Biochemist: What surface does the nanobody cover on our target, a HicB-like antitoxin domain protein from Lactobacillales?

The target sequence is: MNPITKIWRRKMKKRLVVYPAIFDDSENKKGVYSVEFPDVPDALTYGNSLAEALDRAPEALGLSLYELENLPDPSDINDIRKKNPQAIVNLVSVDLEKIRLTVKVPYVRKNTTLPADIAQQAEERNINFSETLLEGLKQKLKP

The starting nanobody is: QVQLQESGGGLVQAGGSLRLSCAASGNSFETLTMGWYRQAPGKEREFVAAILPNGNSNYADSVKGRFTISRDNAKNTVYLQMNSLKPEDTAVYYCASGTRRYWGQGTQVTVSS

Predicted starting complex, target first:
């Protein structure tokens, strides 16, 4: 584990939370599910399939909660199911620390060297070297 | 990467109406959940309303039936129509994008009794 990865792991704590969510397609085109959290009213999302809605629900939950110091108490899932007998009601979990880090990504300095003619042309065109490097790295890091 | 600018705040008498606007600049407005939040002096910022790209919306209980959130994807703008205003609605109103990821600067709404 290199020094940068070690620092990241040492500061990282899990902050797992679980809340019930309601998945409902009754007011949408069939198969398009709205996702709502009774305890977290700004955690709204949807999916064009149940699988997509389930996949997107944790991020919506986390983005609503990650900066709160006092979290709402989760409702009892059985009570939610009783109130919503025509909907799918499942528990959704998320790590709020992972969400927080997605919003505030730490940056590190990296020095590099380029052929002089390439660097000069980039400067003449007002190309941002750091943004270009990041874009290239993101492309190469795709699975 | 999204910049948000609120407008439409001001002073209004109780029972009156205001319409807030939030103009978004940047890409992908049509895919983002947009919302309104408010913060009164000495209180924590609280949720007011949110709207999905498809128009589905949710409201805080304290404003349900009085406030309406809407969006115009062609103009990259989200609105909050505030009716039957009460002194308790006095706050700085913030537009947010990506749930709580990006924020505007806020616009003051003051409701006099």
């Amino acid at each position: 584990m290199n020094p940068i990865t070690k620092i990241w792991r040492r500061k990282m704590k899990k902050r797992l939370v679980v809340y019930p969510a309601i998945f409902d397609d009754s007011e949408n085109k069939k198969g398009v599910y709205s996702v709502e959290f009774p305890d977290v009213p700004d955690a709204l999302t949807y999916g064009n399939s149940l699988a997509e809605a389930l996949d997107r629900a944790p991020e919506a939950l986390g983005l609503s909660l990650y900066e709160l110091e006092n979290l709402p108490d989760p409702s009892d899932i059985n009570d939610i199911r009783k109130k919503n007998p025509q909907a799918i009601v499942n528990l959704v979990s998320v790590d709020l620390e992972k969400i927080r880090l997605t919003v505030k990504v730490p940056y590190v300095r990296k020095n590099t060297t380029l052929p002089a003619d390439i660097a000069q042309q980039a400067e003449e065109r007002n190309i941002n070297f750091s943004e270009t490097l990041l874009e290239g790295l993101k492309q190469k890091l795709k699975p | 990467q999204v910049q948000l600018q609120e407008s439409g705040g001001g002073l209004v008498q109780a029972g009156g109406s205001l319409r807030l606007s939030c103009a978004a600049s940047g890409n992908s407005f049509e895919t983002l959940t947009m919302g309104w939040y408010r913060q009164a002096p000495g209180k924590e910022r609280e949720f007011v309303a949110a709207i999905l790209p498809n128009g589905n919306s949710n409201y805080a209980d304290s404003v349900k039936g009085r406030f309406t959130i809407s969006r115009d994807n062609a103009k990259n703008t989200v609105y909050l129509q505030m009716n039957s205003l009460k002194p308790e609605d006095t706050a700085v109103y913030y537009c947010a994008s990506g749930t709580r990821r990006y924020w505007g600067q806020g616009t003051q709404v003051t409701v006099s009794s």

Structural biologist: It covers a patch of strands, loops and helix where acidic side chains surround Leu44, Tyr46 and Leu63. Numbering is sequential along each chain, not by an antibody scheme. Structures and outcomes alike come from computing and comparing predicted interfaces, not from measurement.

Biochemist: The first round changes the binder's Arg100 to Ala, in CDR3. What happens?

Structural biologist: It is a large predicted loss. The arginine forms a salt bridge with target Asp42, hydrogen-bonds to the Ser64 backbone and lies against Ser64 and Glu67, while its own backbone bonds to Tyr66. Alanine, lacking the charge and reach, holds no lasting contact. The starting design remains the baseline.

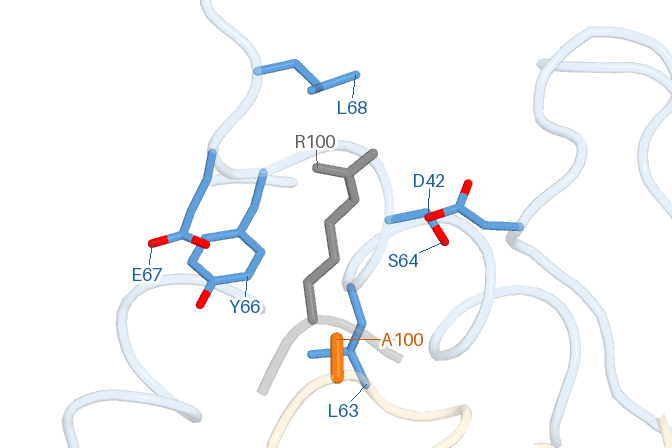
Arg100 to Ala, with the old side chain gray, the new one orange, and target residues including Asp42, Ser64 and Glu67 blue. In every panel, a dashed line is a polar contact in that particular model; the text counts only contacts that most of the models share.

Biochemist: And next door, Arg101 to Thr?

Structural biologist: That is expected to hurt badly, so it is dropped. Arg101 pairs with target Glu59 and rests on Leu63. With threonine, the complex has no reliable predicted arrangement. Presumably a short, neutral side chain cannot replace that charge pair.

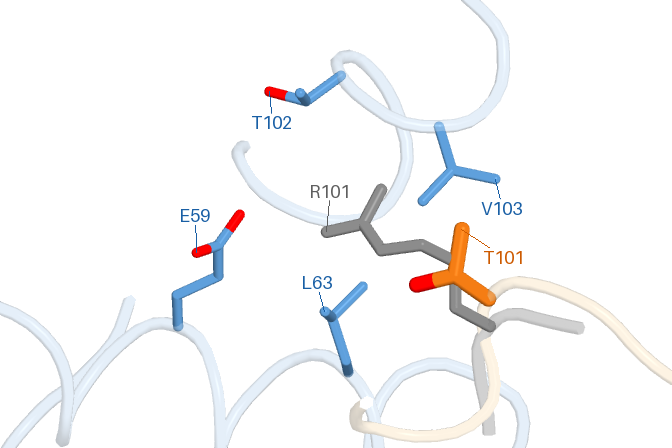
Arg101 to Thr beside target Glu59 and Leu63.

Biochemist: What about Asn56 to Gly and Ser57 to Asp in CDR2, with Arg100 to Pro?

Structural biologist: The trio underperforms severely in silico and is discarded. Asn56 loses its hydrogen bonds to target Asn28 and Ser34, Ser57 its glancing touch on Leu44, and Arg100 its whole network. The binder shifts, and its Arg101 lets go of target Glu59. Given the first round, losing Arg100 could be enough, but the three effects are not separated.

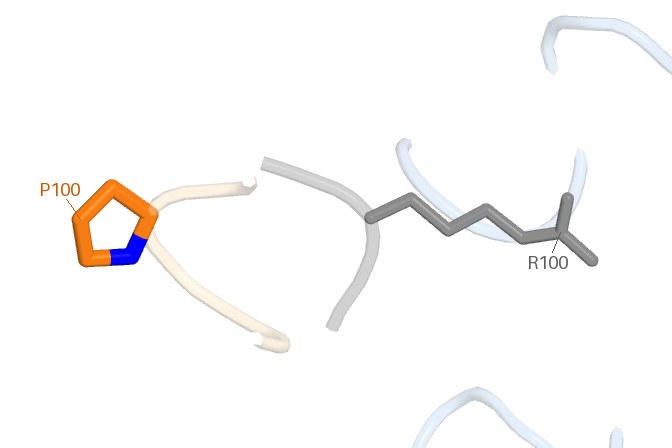
Arg100 to Pro, with the old binder laid onto the new pose and no target residue near enough to draw.

Biochemist: How does Leu52 to Phe fare, in CDR2?

Structural biologist: It gives a far poorer predicted binder, and the baseline stands. Leucine nestles against target Leu44, Thr45 and Tyr46, whereas the phenylalanine variant cannot be placed with confidence. The ring may be too bulky for that spot.

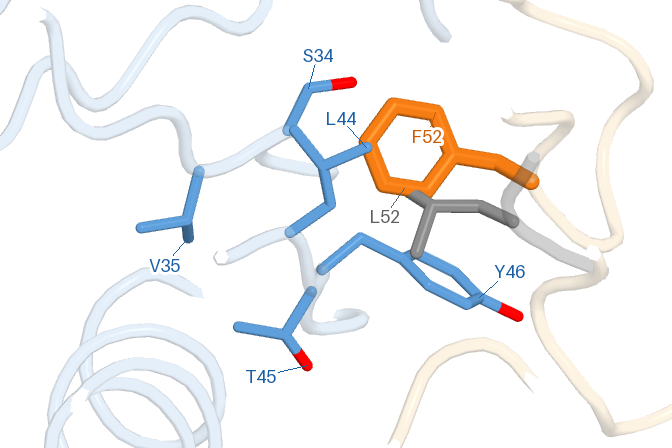
Leu52 to Phe near target Leu44, Thr45 and Tyr46.

Biochemist: And Leu52 to Ile?

Structural biologist: This is a predicted gain, and Ile52 enters the baseline. It touches the same three target residues as leucine, so the contacts alone do not explain the difference. Branching closer to the backbone may fit this surface more snugly at the same size.

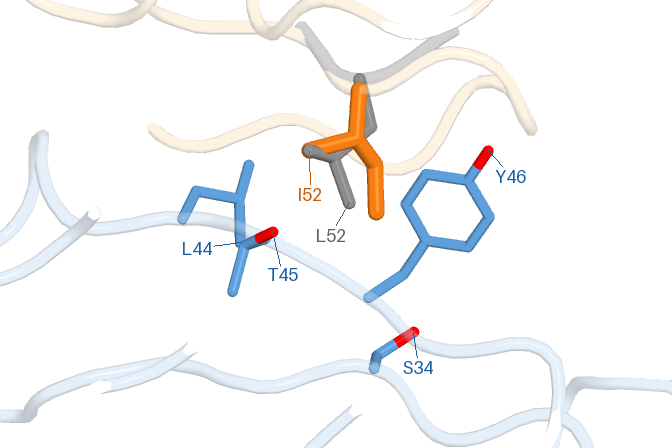
Leu52 to Ile against target Leu44, Thr45 and Tyr46.

Biochemist: Suppose Ala50 goes to Leu and Ile52 back to Leu in CDR2, with Thr99 to Ser in CDR3?

Structural biologist: That is computed to be highly unfavorable and is not kept. In the baseline, Ala50 just grazes target Leu44, and Thr99 sits against Asp42, Leu63 and Ser64. The variant has no trustworthy pose. Since the starting design accommodates Leu52, I suspect crowding at position 50 or the lost methyl group at 99 contributes.

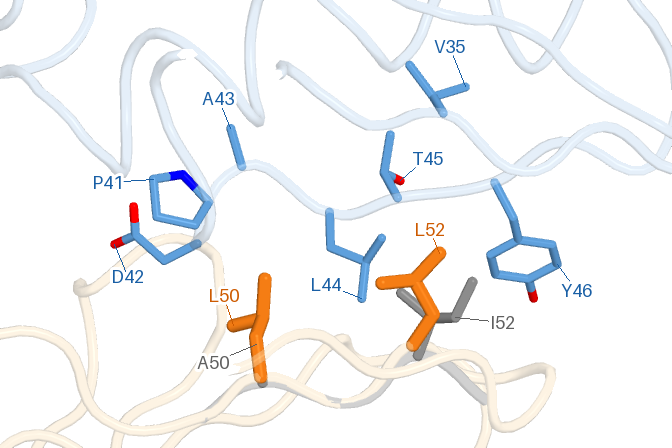
Ile52 to Leu and Ala50 to Leu, laid onto the earlier pose, near target Asp42, Leu44 and Tyr46.

Biochemist: What comes of Thr31 to Gln in CDR1, with Arg100 to Gln and Arg101 to Asp?

Structural biologist: A large predicted loss, leaving the baseline as it is. There, the Thr31 backbone bonds to target Arg56, Arg100 bridges to both Asp42 and Glu67, and Arg101 pairs with Glu59. No dependable placement emerges for the variant. Removing two positive charges and adding a negative one probably suits this acidic surface poorly.

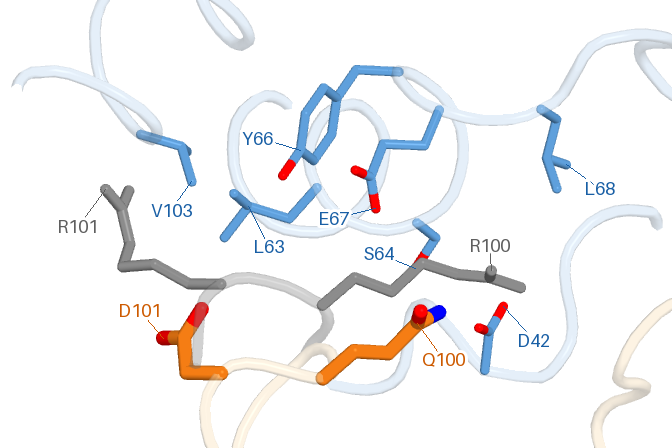
Arg100 to Gln and Arg101 to Asp by target Asp42, Leu63 and Glu67.

Biochemist: How about Asn56 to Lys, with Gly98 to Ile and Thr99 to Ile in CDR3?

Structural biologist: Together they are expected to hurt, and the set is dropped. Lys56 trades a hydrogen bond with target Ser34 for packing there and a salt bridge to Glu36. Ile99 adds target Ala43 and Ala60 to threonine's contacts, while Ile98, like glycine, hardly reaches Leu63. However, binder Arg100 comes off Leu63 and Arg101 loses its bridge to Glu59, which may outweigh the additions.

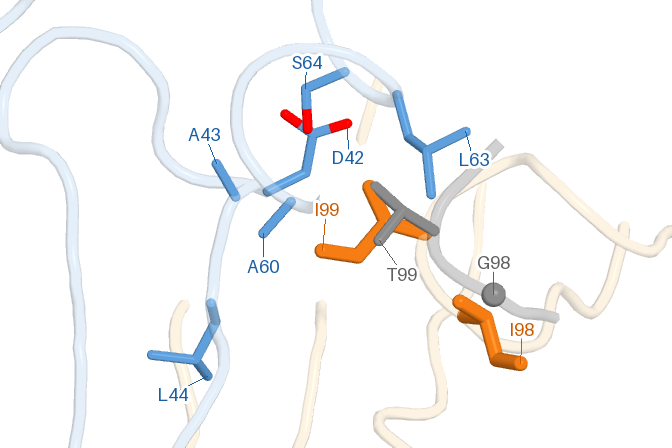
Thr99 to Ile and Gly98 to Ile near target Asp42, Ala60 and Leu63.

Biochemist: What does Phe29 to Tyr do, in CDR1?

Structural biologist: The prediction is essentially unchanged, so Phe29 stays. Neither ring makes a persistent contact with the target, which likely leaves the added hydroxyl little to contribute.

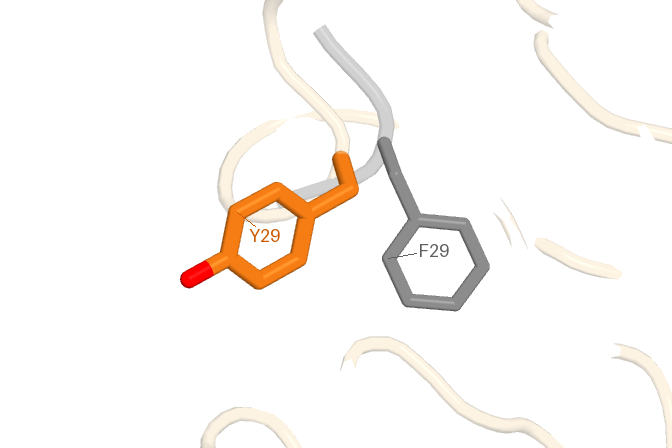
Phe29 to Tyr, with no target residue close enough to draw.

Biochemist: And Leu32 to Arg in CDR1, with Asn56 to Lys and Thr99 to Ile?

Structural biologist: This combination outperforms the baseline in silico, and all three mutations carry forward. Lys56 replaces the hydrogen bond to target Ser34 with salt bridges to Glu27 and Glu36, and lies along Ser34 and Leu44. Ile99 keeps threonine's contacts and adds target Ala60. Position 32 has no stable target contact before or after.

The earlier set with Lys56 and Ile99 differs only in having Ile98 and lacking Arg32. Perhaps Gly98 lets CDR3 position its arginines, or Arg32 helps indirectly through charge. No variant separates these ideas.

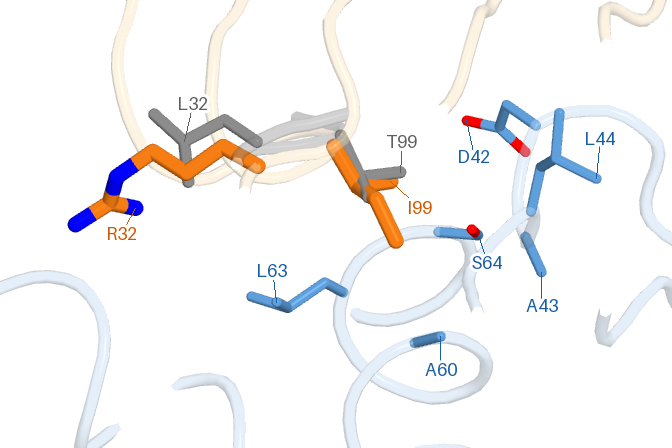
Thr99 to Ile and Leu32 to Arg, with target Asp42, Ala60, Leu63 and Ser64.

Biochemist: What is the effect of Asn58 to Leu, in CDR2?

Structural biologist: It is computed to be unfavorable, so Asn58 remains. The asparagine hydrogen-bonds to the backbone of target Pro41. Leucine cannot, and leans on Glu36 and Leu44 instead. Binder Thr31 also loses target Arg56, and Arg100 loses Glu67, suggesting that the polar bond helps seat the whole nanobody.

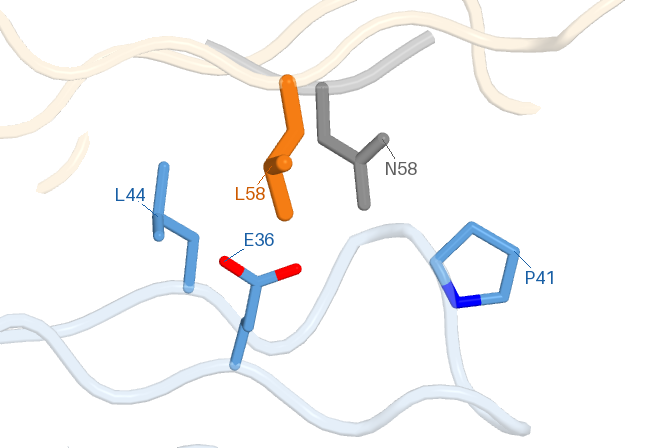
Asn58 to Leu among target Glu36, Pro41 and Leu44.

Biochemist: And Thr31 to Phe?

Structural biologist: It comes out about level in silico and is not adopted. The backbone hydrogen bond to target Arg56 disappears and the ring finds no steady partner, so that bond appears to matter little.

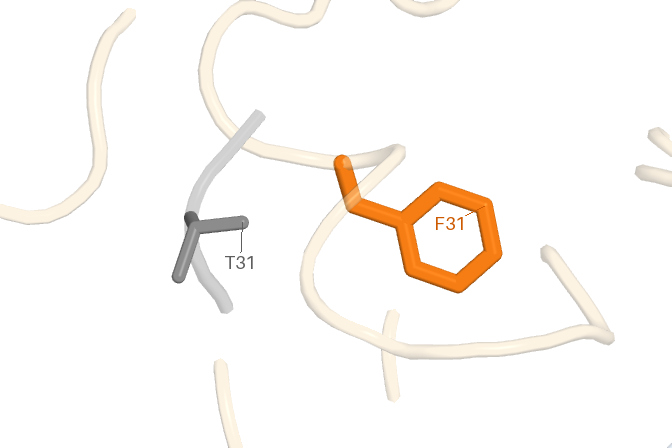
Thr31 to Phe, with the old binder laid onto the new pose and no target residue near enough to show.

Biochemist: How does Ile99 to His compare?

Structural biologist: It is predicted to be roughly neutral, and the baseline holds. Histidine keeps target Ala60 and Leu63, adds Ala43, and exchanges packing on Asp42 and Ser64 for a hydrogen bond to the Asp42 backbone. Elsewhere, binder Arg100 swaps packing on target Leu63 for a backbone bond, Lys56 settles against Glu36, and Thr31 releases Arg56. These trades seem to cancel.

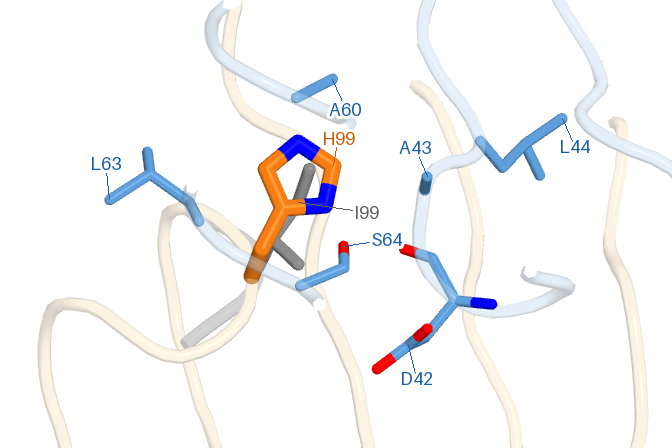
Ile99 to His beside target Asp42, Ala43, Ala60 and Leu63.

Biochemist: And Ile99 to Phe?

Structural biologist: No appreciable change is expected, so Ile99 stays. The ring covers target Ala43, Ala60 and Leu63 but gives up Asp42 and Ser64, and binder Arg100 makes the same swap as with histidine. This site apparently accepts several shapes.

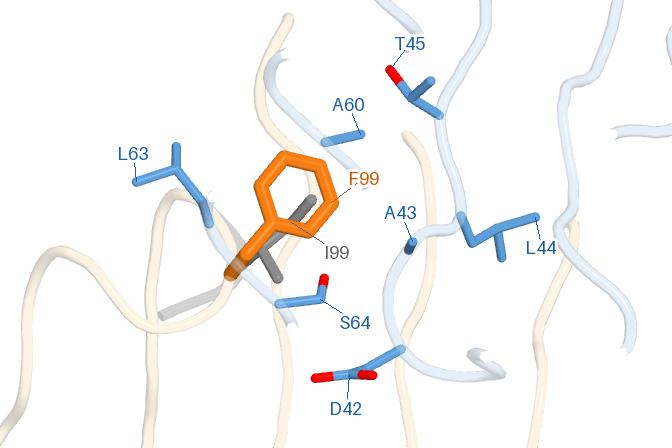
Ile99 to Phe beside target Ala43, Ala60 and Leu63.

Biochemist: What about Arg100 to Val?

Structural biologist: That makes a much poorer predicted binder and is rejected. Valine retains only the contact with target Leu63, losing the salt bridges to Asp42 and Glu67 and the hydrogen bonds to Ser64 and Tyr66. Binder Ile99 also slips off Asp42. As with alanine, a short nonpolar group seems no substitute for arginine's reach and charge.

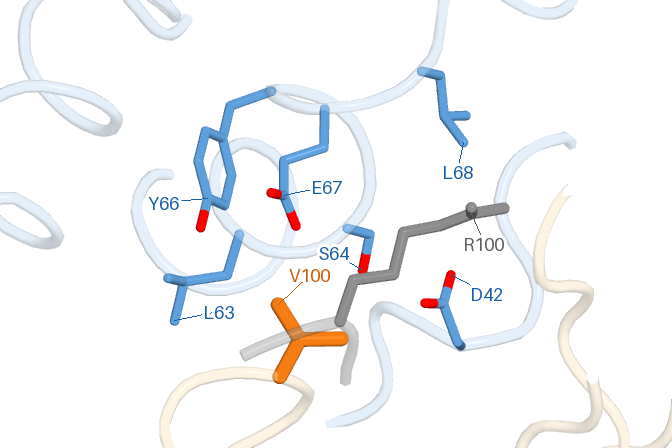
Arg100 to Val near target Asp42, Leu63, Ser64 and Glu67.

Biochemist: Which design is best overall?

Structural biologist: The one carrying Leu32 to Arg, Leu52 to Ile, Asn56 to Lys and Thr99 to Ile. It is a far better predicted binder than the start, with a confidently modelled interface.

Its sequence is: QVQLQESGGGLVQAGGSLRLSCAASGNSFETRTMGWYRQAPGKEREFVAAIIPNGKSNYADSVKGRFTISRDNAKNTVYLQMNSLKPEDTAVYYCASGIRRYWGQGTQVTVSS

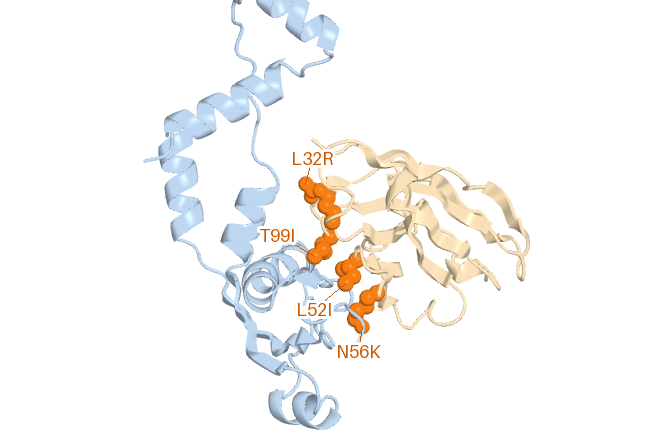
The final complex, with the target pale blue, the binder pale orange and the changed side chains as orange spheres.

Biochemist: So what does this target want from a binder?

Structural biologist: The predictions favor long, positive side chains that reach its carboxylates: binder Arg100 for Asp42 and Glu67, and Arg101 for Glu59. Lys56, reaching target Glu27 and Glu36, fits that pattern, though its effect is never isolated. They favor isoleucine at binder position 52, against target Leu44 to Tyr46, and Asn58 for its bond to the Pro41 backbone. Binder position 99 takes isoleucine, histidine or phenylalanine about equally. Framework Tyr37 and Phe47 also cover target Asp42, but are untested.

The models argue against replacing either CDR3 arginine, or putting phenylalanine at 52 or leucine at 58. Extra bulk at 50 or 98 is suspect, though only from combined mutations, and the aromatic substitutions at 29 and 31 bring no predicted benefit.